# Editing a nanobody against a prophage damage-inducible protein

Target, prophage damage-inducible protein: MKVELTIDRTKKLPDGAVPALEKELLKRLNNQYENCSLIIRRAGSDGLSVFGGDKDDKKQIEKDPSGNLGKR

Starting nanobody, numbered sequentially along the chain: DVQLVESGGGLVQPGGSLRLSCAASGRTFSTYGTGWFRQAPGKEREFVVAIEFDIPISDAVSLEGRFTISRDNAKNTVYLQINSLRPEDTAVYYCASSRGLPILGISSAEKYDYWGQGTLVTVSS

A model of the two together, with the target as the first chain:
Amino acid sequence: MKVELTIDRTKKLPDGAVPALEKELLKRLNNQYENCSLIIRRAGSDGLSVFGGDKDDKKQIEKDPSGNLGKR
Amino acid sequence: DVQLVESGGGLVQPGGSLRLSCAASGRTFSTYGTGWFRQAPGKEREFVVAIEFDIPISDAVSLEGRFTISRDNAKNTVYLQINSLRPEDTAVYYCASSRGLPILGISSAEKYDYWGQGTLVTVSS
Repeated sequence: MKVELTIDRTKKLPDGAVPALEKELLKRLNNQYENCSLIIRRAGSDGLSVFGGDKDDKKQIEKDPSGNLGKR
Repeated sequence: DVQLVESGGGLVQPGGSLRLSCAASGRTFSTYGTGWFRQAPGKEREFVVAIEFDIPISDAVSLEGRFTISRDNAKNTVYLQINSLRPEDTAVYYCASSRGLPILGISSAEKYDYWGQGTLVTVSS
């Protein structure tokens, strides 16, 4: 399963923020899903895309990528 | 759930500085995204700055670096440092928290699940 997060280039992030966000979000994805990969890019808009996995997992990740809602 | 309490507002002179606090009760605050919003009299609520996973996030052109967010995870508290205060900064300041991923809608109040009561900042002339 592959997750791609795009962050709008107009947002201001400190140096090293993208690697830090990748590390934390990938950790959370691997706690809930098997064989996850994550790529974060700067692009013309915010976005989240999920490739592979079953449809329920894709929909859940698109709704709650950090996994915080499912831990309640 | 999470309860948020803002503090640190007050009356300040132009050019001054103020540090607002947002204390959370209950659950671990460090796993949530936290944002600051403000609402001046007669105006729409507007986004100020947010922090997620200890990463500060703002609009590229907003507020000229006068607003700095930070987090103390041991105290379950997020801070907003406001420098070089101007009369147009007069507003009620709210902290808000999201269990989701606020980066994908960081300036949208609808993305935040929990809200504090607000703390008033008044900048006099």

All structures and binding outcomes described here are computed, not measured in experiments.

1. F53T, in the binder's CDR2, is expected to reduce affinity. In the starting design, the phenylalanine ring lies against L21, E24 and R28, which line one face of a target helix. With threonine there, the nanobody cannot be placed on the target with confidence. A short, polar side chain probably cannot cover the leucine and the carbon stems of its charged neighbours. The starting design remains the current lead.

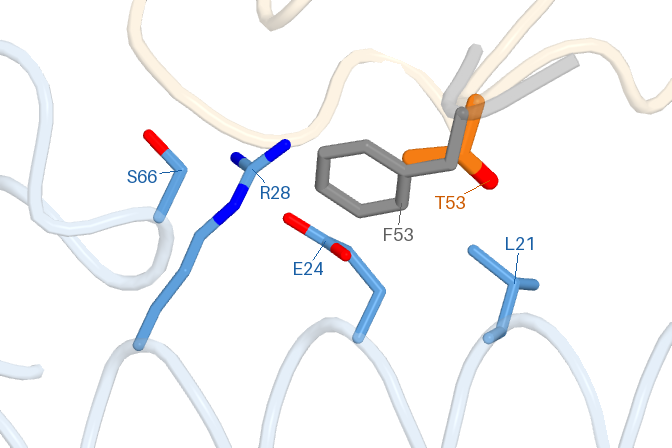
F53T beside target L21, E24, R28 and S66, with the old side chain in gray, the new one in orange and target residues in blue. Throughout, dashed lines are the polar contacts of just the one model drawn; some don't hold up in repeat predictions, and the text doesn't count them.

2. Y32R+P102I+G105A, spanning CDR1 and CDR3, is expected to enhance affinity. Binder Y32 rests against target N68, whereas the arginine only grazes N68 and K71. Binder position 102 has no lasting contact before or after, and G105A gives up a faint touch on target D46. The backbone of binder G100 also loses its hydrogen bond to target S66. These contacts do not explain the gain, and this trial cannot assign it to any one edit. All three are carried forward in the current lead.

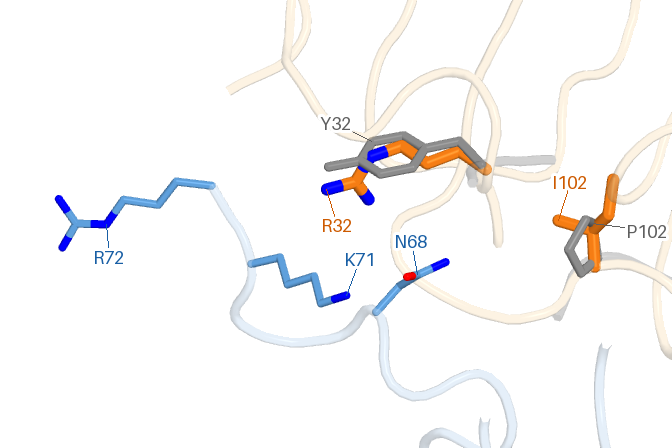
Y32R and P102I, shown with target N68, K71 and R72.

3. With F29L in CDR1, predicted affinity is enhanced. Neither side chain stays in touch with the target, so the effect is probably indirect, perhaps through how the loop settles. Binder R32 now rests on target N68, binder F53 reaches target L25, and the backbone of binder L101 forms a hydrogen bond to target D64. Binder I57 meanwhile loses contact with target K11. F29L joins the current lead.

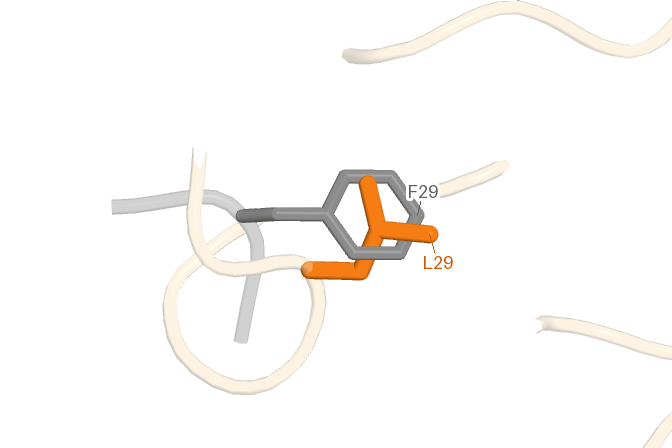
F29L, with no target residue near enough to be drawn.

4. The CDR2 edit S58L is expected to reduce affinity sharply. Position 58 pairs backbone to backbone with target K12, and that hydrogen bond survives. The losses appear elsewhere: binder I55, L101 and I106 give up contacts with target P14, D64 and K11, respectively. The bulkier leucine may shift how the nanobody sits, which would make the side chain matter even at a backbone contact. The current lead keeps serine.

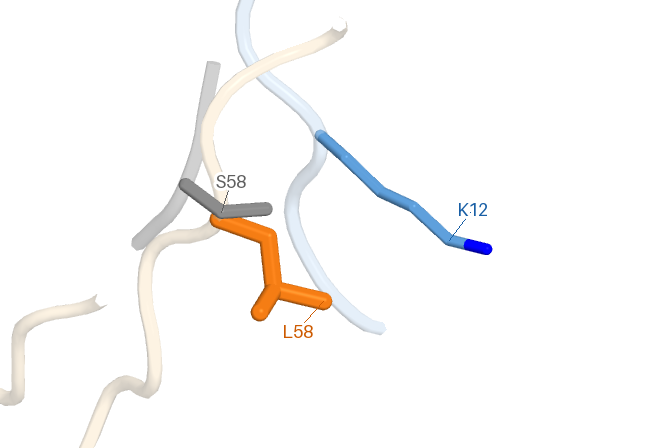
S58L next to target K12.

5. For T31I+I55V+A109R, with an edit in each CDR, the prediction is greatly reduced affinity. Binder position 31 loses its backbone hydrogen bond to target N68. Valine at 55 still meets target P14, A17 and L21, while position 109 holds no contact in either form. Binder I57 regains target K11, but binder L101 loses its bond to target D64 and binder I103 leaves target L21. The cost cannot be divided among the edits, and none is kept.

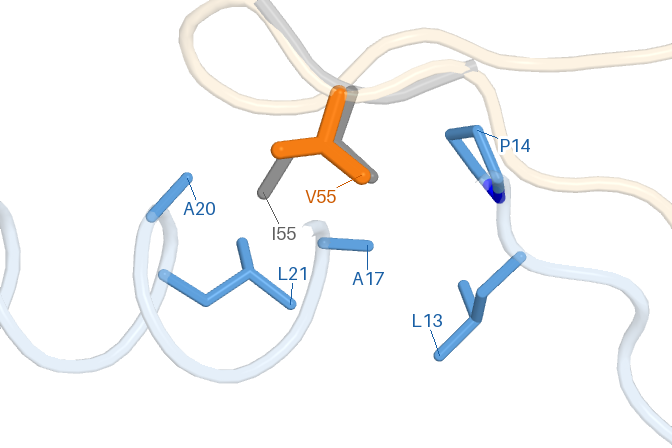
I55V among target L13, P14, A17, A20 and L21.

6. R32Y, which restores the original CDR1 residue, is expected to reduce affinity. Like arginine, tyrosine lies against target N68, and it adds a hydrogen bond to the backbone of target R72. Binder R99 and I103 also gain hydrogen bonds, to target K71 and K11 respectively. The contacts therefore do not account for the result, a reminder that extra hydrogen bonds need not improve a design. This single edit does show that arginine is favored over tyrosine in the current lead, so R32 stays.

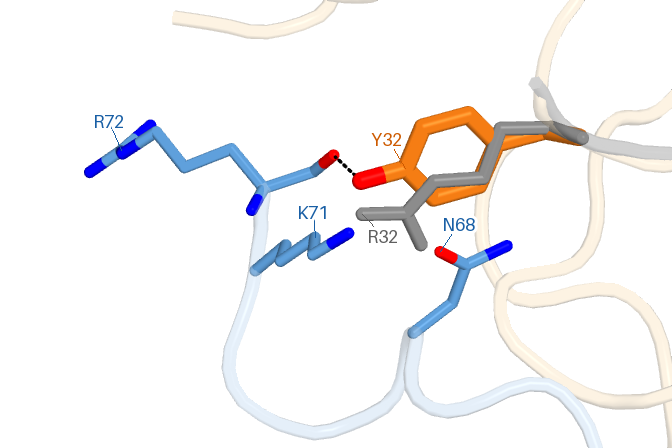
R32Y with target N68, K71 and R72.

7. I57L, in CDR2, reduces predicted affinity. The isoleucine sits against target L13, while leucine only brushes target K12 and L13. The two side chains are equal in size and similarly hydrophobic, but they branch at different carbons. That suggests a site that is sensitive to shape. The current lead is unchanged.

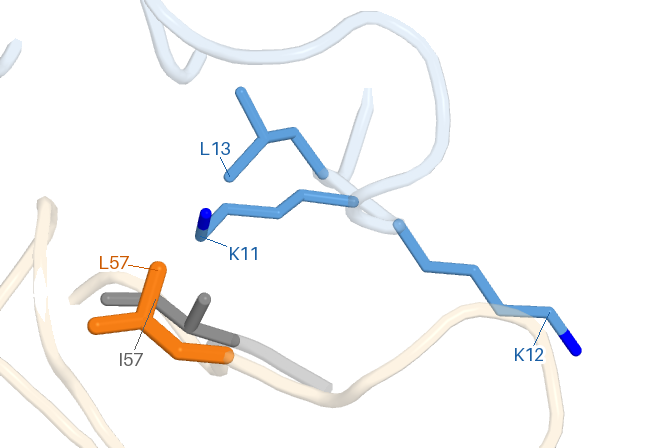
I57L alongside target K11, K12 and L13.

8. At the same position, I57R is expected to reduce affinity severely. In place of the isoleucine's contact with target L13, there is no dependable model of the complex at all. Arginine plausibly suits this spot poorly because it brings a long, positively charged side chain to a nonpolar contact beside target K11 and K12. The current lead retains I57.

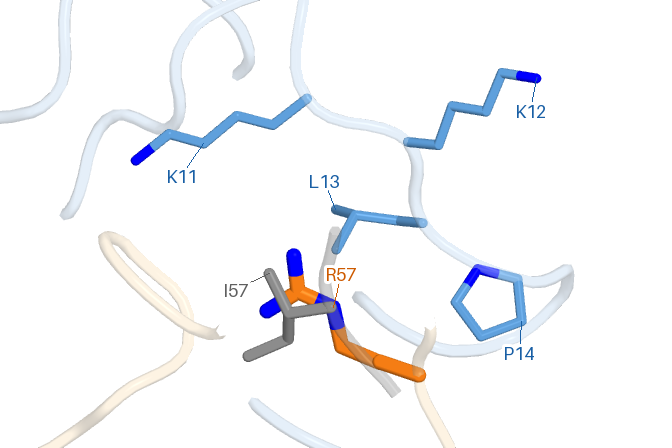
I57R near target K11, K12, L13 and P14.

9. The CDR1 edit R32I brings a large reduction in expected affinity. Arginine's contact with target N68 dwindles to a slight touch, and binder L101 loses its backbone hydrogen bond to target D64. Isoleucine is shorter and wholly nonpolar, so it may lack both the reach and the polar tip that this edge of the interface seems to prefer. The edit is dropped.

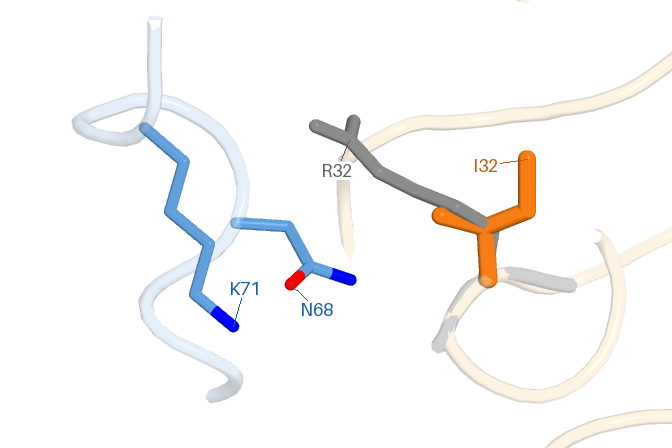
R32I with target N68 and K71.

10. Together, T31I+R32Y+I55V in CDR1 and CDR2 are expected to reduce affinity greatly. The backbone at binder position 31 keeps its bond to target N68 and adds one to R28. Binder Y32 meets target N68 and the R72 backbone, and binder R99 gains contacts with target N68, L69 and K71. Against that, binder V55, L101, I103 and L104 lose contacts with target P14, D64, L21 and D46, respectively. The added polar contacts may fail to offset the lost packing. R32Y alone costs less, which casts suspicion on the pair shared with trial 5 without separating its members. The current lead stands.

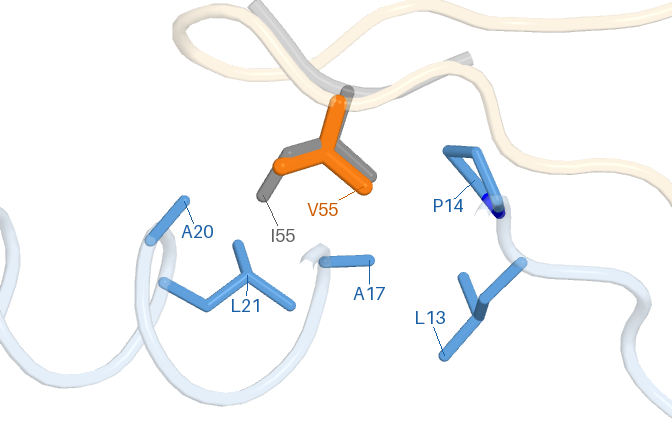
I55V shown against target L13, P14, A17, A20 and L21.

11. S107R, in CDR3, is expected to enhance affinity. Neither serine nor arginine holds a persistent contact with the target, so direct contacts leave the gain unexplained. An effect on loop shape or a longer-range electrostatic effect is possible, though both are guesses. R107 becomes part of the current lead.

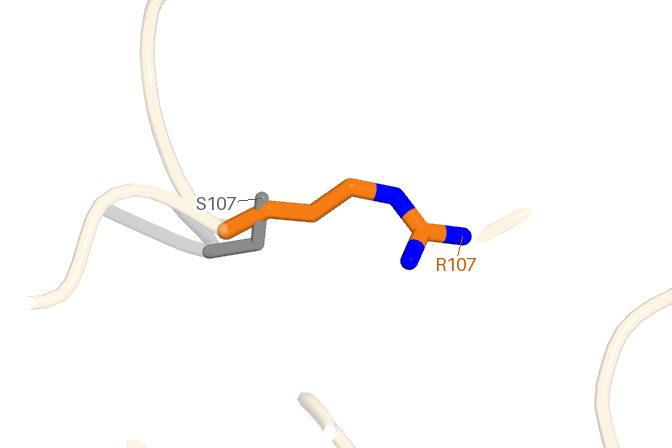
S107R, with no target residue within drawing distance.

12. A steep reduction in affinity is predicted for I55F+P56V+L104V, across CDR2 and CDR3. In the current lead, binder I55 covers target P14, A17 and L21, binder P56 leans on P14, and binder L104 meets target L5, I7 and D46. The variant has no reliable placement on the target. All the new residues are hydrophobic, so altered size, shape or backbone rigidity is a likelier cause than polarity, although no edit can be singled out. All are discarded.

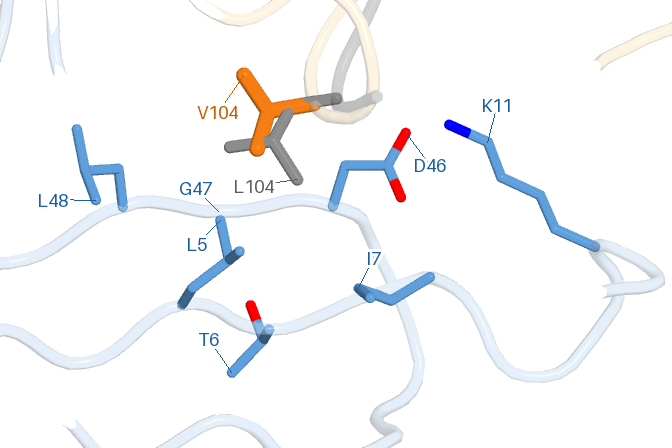
L104V among target L5, T6, I7, K11, D46, G47 and L48.

13. F53M+P56K+S58P, all in CDR2, is expected to reduce affinity heavily. Beforehand, binder F53 spans target L21, E24, L25 and R28, binder P56 touches target P14, and binder S58 pairs with the backbone of target K12. Afterwards the binding arrangement is too uncertain to read. Each edit could contribute: methionine removes a flat ring, lysine puts charge at a nonpolar contact, and proline restricts the backbone and lacks an amide hydrogen. The current lead takes none of them.

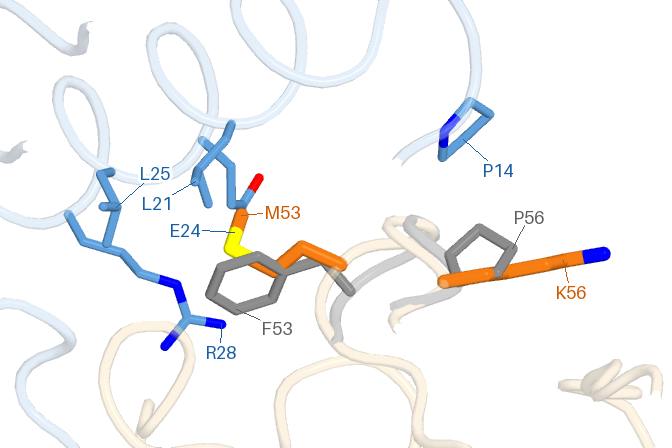
F53M and P56K laid onto the earlier design's pose, with target P14, L21, E24, L25 and R28.

14. T31V, in CDR1, strongly reduces predicted affinity. The backbone hydrogen bond to target N68 persists, but neighbouring binder R32 loses its contacts with target N68 and R72, and binder L101 loses its bond to target D64. Binder I103 and R107 gain hydrogen bonds to target K11 and T10, respectively, though R107 also comes near the like charge of K11. Valine replaces threonine's hydroxyl with a methyl, so the hydroxyl may help to hold the loop in position. The current lead keeps T31.

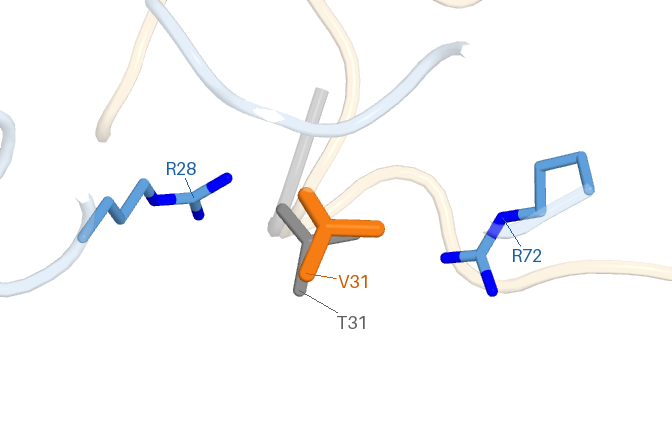
T31V with target R28 and R72.

15. With R32W in CDR1, affinity is expected to be much reduced. In the current lead, arginine lies on target N68 and hydrogen-bonds to the backbone of target K71 and R72. Tryptophan merely skims N68. Binder R99 gains a backbone bond to that asparagine, while binder L104 slips off target I7. Since tyrosine, isoleucine and tryptophan all fall short, arginine's flexible reach and charged tip seem more useful here than bulk. R32 is retained.

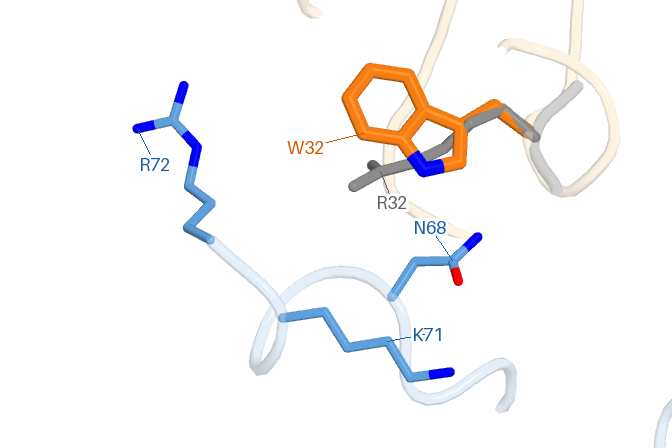
R32W beside target N68, K71 and R72.

16. The CDR1 edit R27Q is expected to reduce affinity by a wide margin. Binder R27 lies against target R72, whereas glutamine makes no sustained contact. Binder R99 and L104 also lose target L69 and I7, respectively, while binder R107 gains a hydrogen bond to target T10. Arginines can stack despite their like charges, and the shorter glutamine may be unable to supply such a contact. The current lead is unchanged.

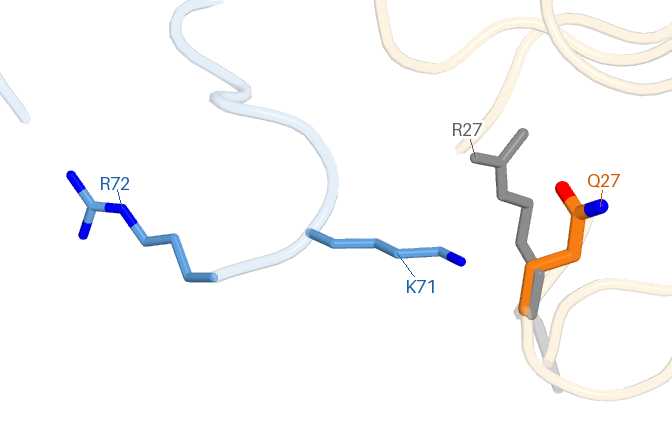
R27Q near target K71 and R72.

17. R27D+I57D+L101K, which alters every CDR, greatly reduces expected affinity. In the current lead, binder R27 meets target R72, and binder I57 meets target K11 and L13. Binder L101 nestles against target L25, P65 and S66, with its backbone bonded to D64. No trustworthy arrangement emerges for the variant. Placing charges where hydrophobic side chains sat is a plausible cause, since they must shed water to fit, but the separate effects are unknown. The edits are set aside.

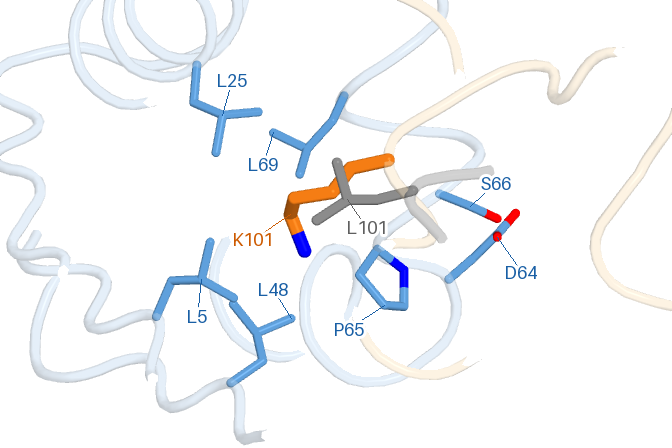
L101K among target L5, L25, L48, D64, P65, S66 and L69.

18. F53L, in CDR2, is expected to reduce affinity drastically. The ring covers target L21, E24, L25 and R28, and with leucine the complex can no longer be modelled confidently. Leucine keeps the hydrophobic character that threonine gives up in trial 1, yet that is not enough. The helix face appears to favor a broad aromatic surface. The current lead keeps F53.

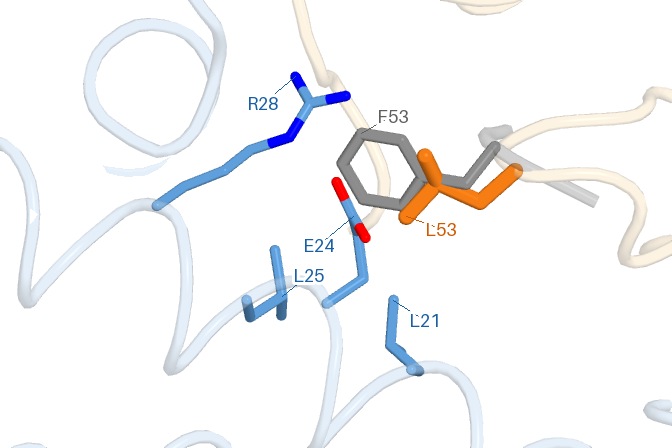
F53L beside target L21, E24, L25 and R28.

The best design overall is the one from trial 11, carrying F29L+Y32R+P102I+G105A+S107R. It is expected to have greatly enhanced affinity over the starting nanobody, and its interface is predicted with moderate confidence.

Final sequence: DVQLVESGGGLVQPGGSLRLSCAASGRTLSTRGTGWFRQAPGKEREFVVAIEFDIPISDAVSLEGRFTISRDNAKNTVYLQINSLRPEDTAVYYCASSRGLIILAIRSAEKYDYWGQGTLVTVSS

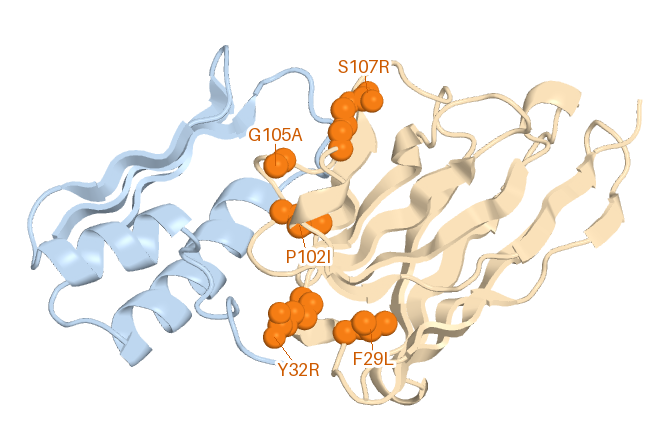
The whole final complex, with the target in pale blue, the binder in pale orange and side chains that differ from the start as orange spheres.

Against this target, the predictions favor a closely fitted hydrophobic surface. In binder CDR2, that means aromatic F53 on the target helix from L21 to R28, I55 and P56 around target P14, and isoleucine at 57 against target L13. Binder S58 and A60 pair with the backbone of target K12 and T10, with small serine preferred to leucine at 58. In CDR3, the aliphatic L101, I103, L104 and I106 extend the surface over target L5, I7, K11, L21, L25 and P65, although none is edited alone. The backbone bond from binder L101 to target D64 disappears in several of the poorest variants.

Near the target's C-terminal end, the predictions favor polar CDR1 residues: arginine at 27 and 32 and threonine at 31, facing target N68, K71 and R72. Binder D1 adds a salt bridge to target R72. Leucine at binder position 29 and arginine at 107 are also favored, despite having no lasting contact of their own.

The predictions argue against removing the ring at binder position 53, changing shape or adding charge at 57, shortening R27 to glutamine, and putting hydrophobic side chains at 31 or 32. Even edits as conservative as I57L and T31V are expected to reduce affinity.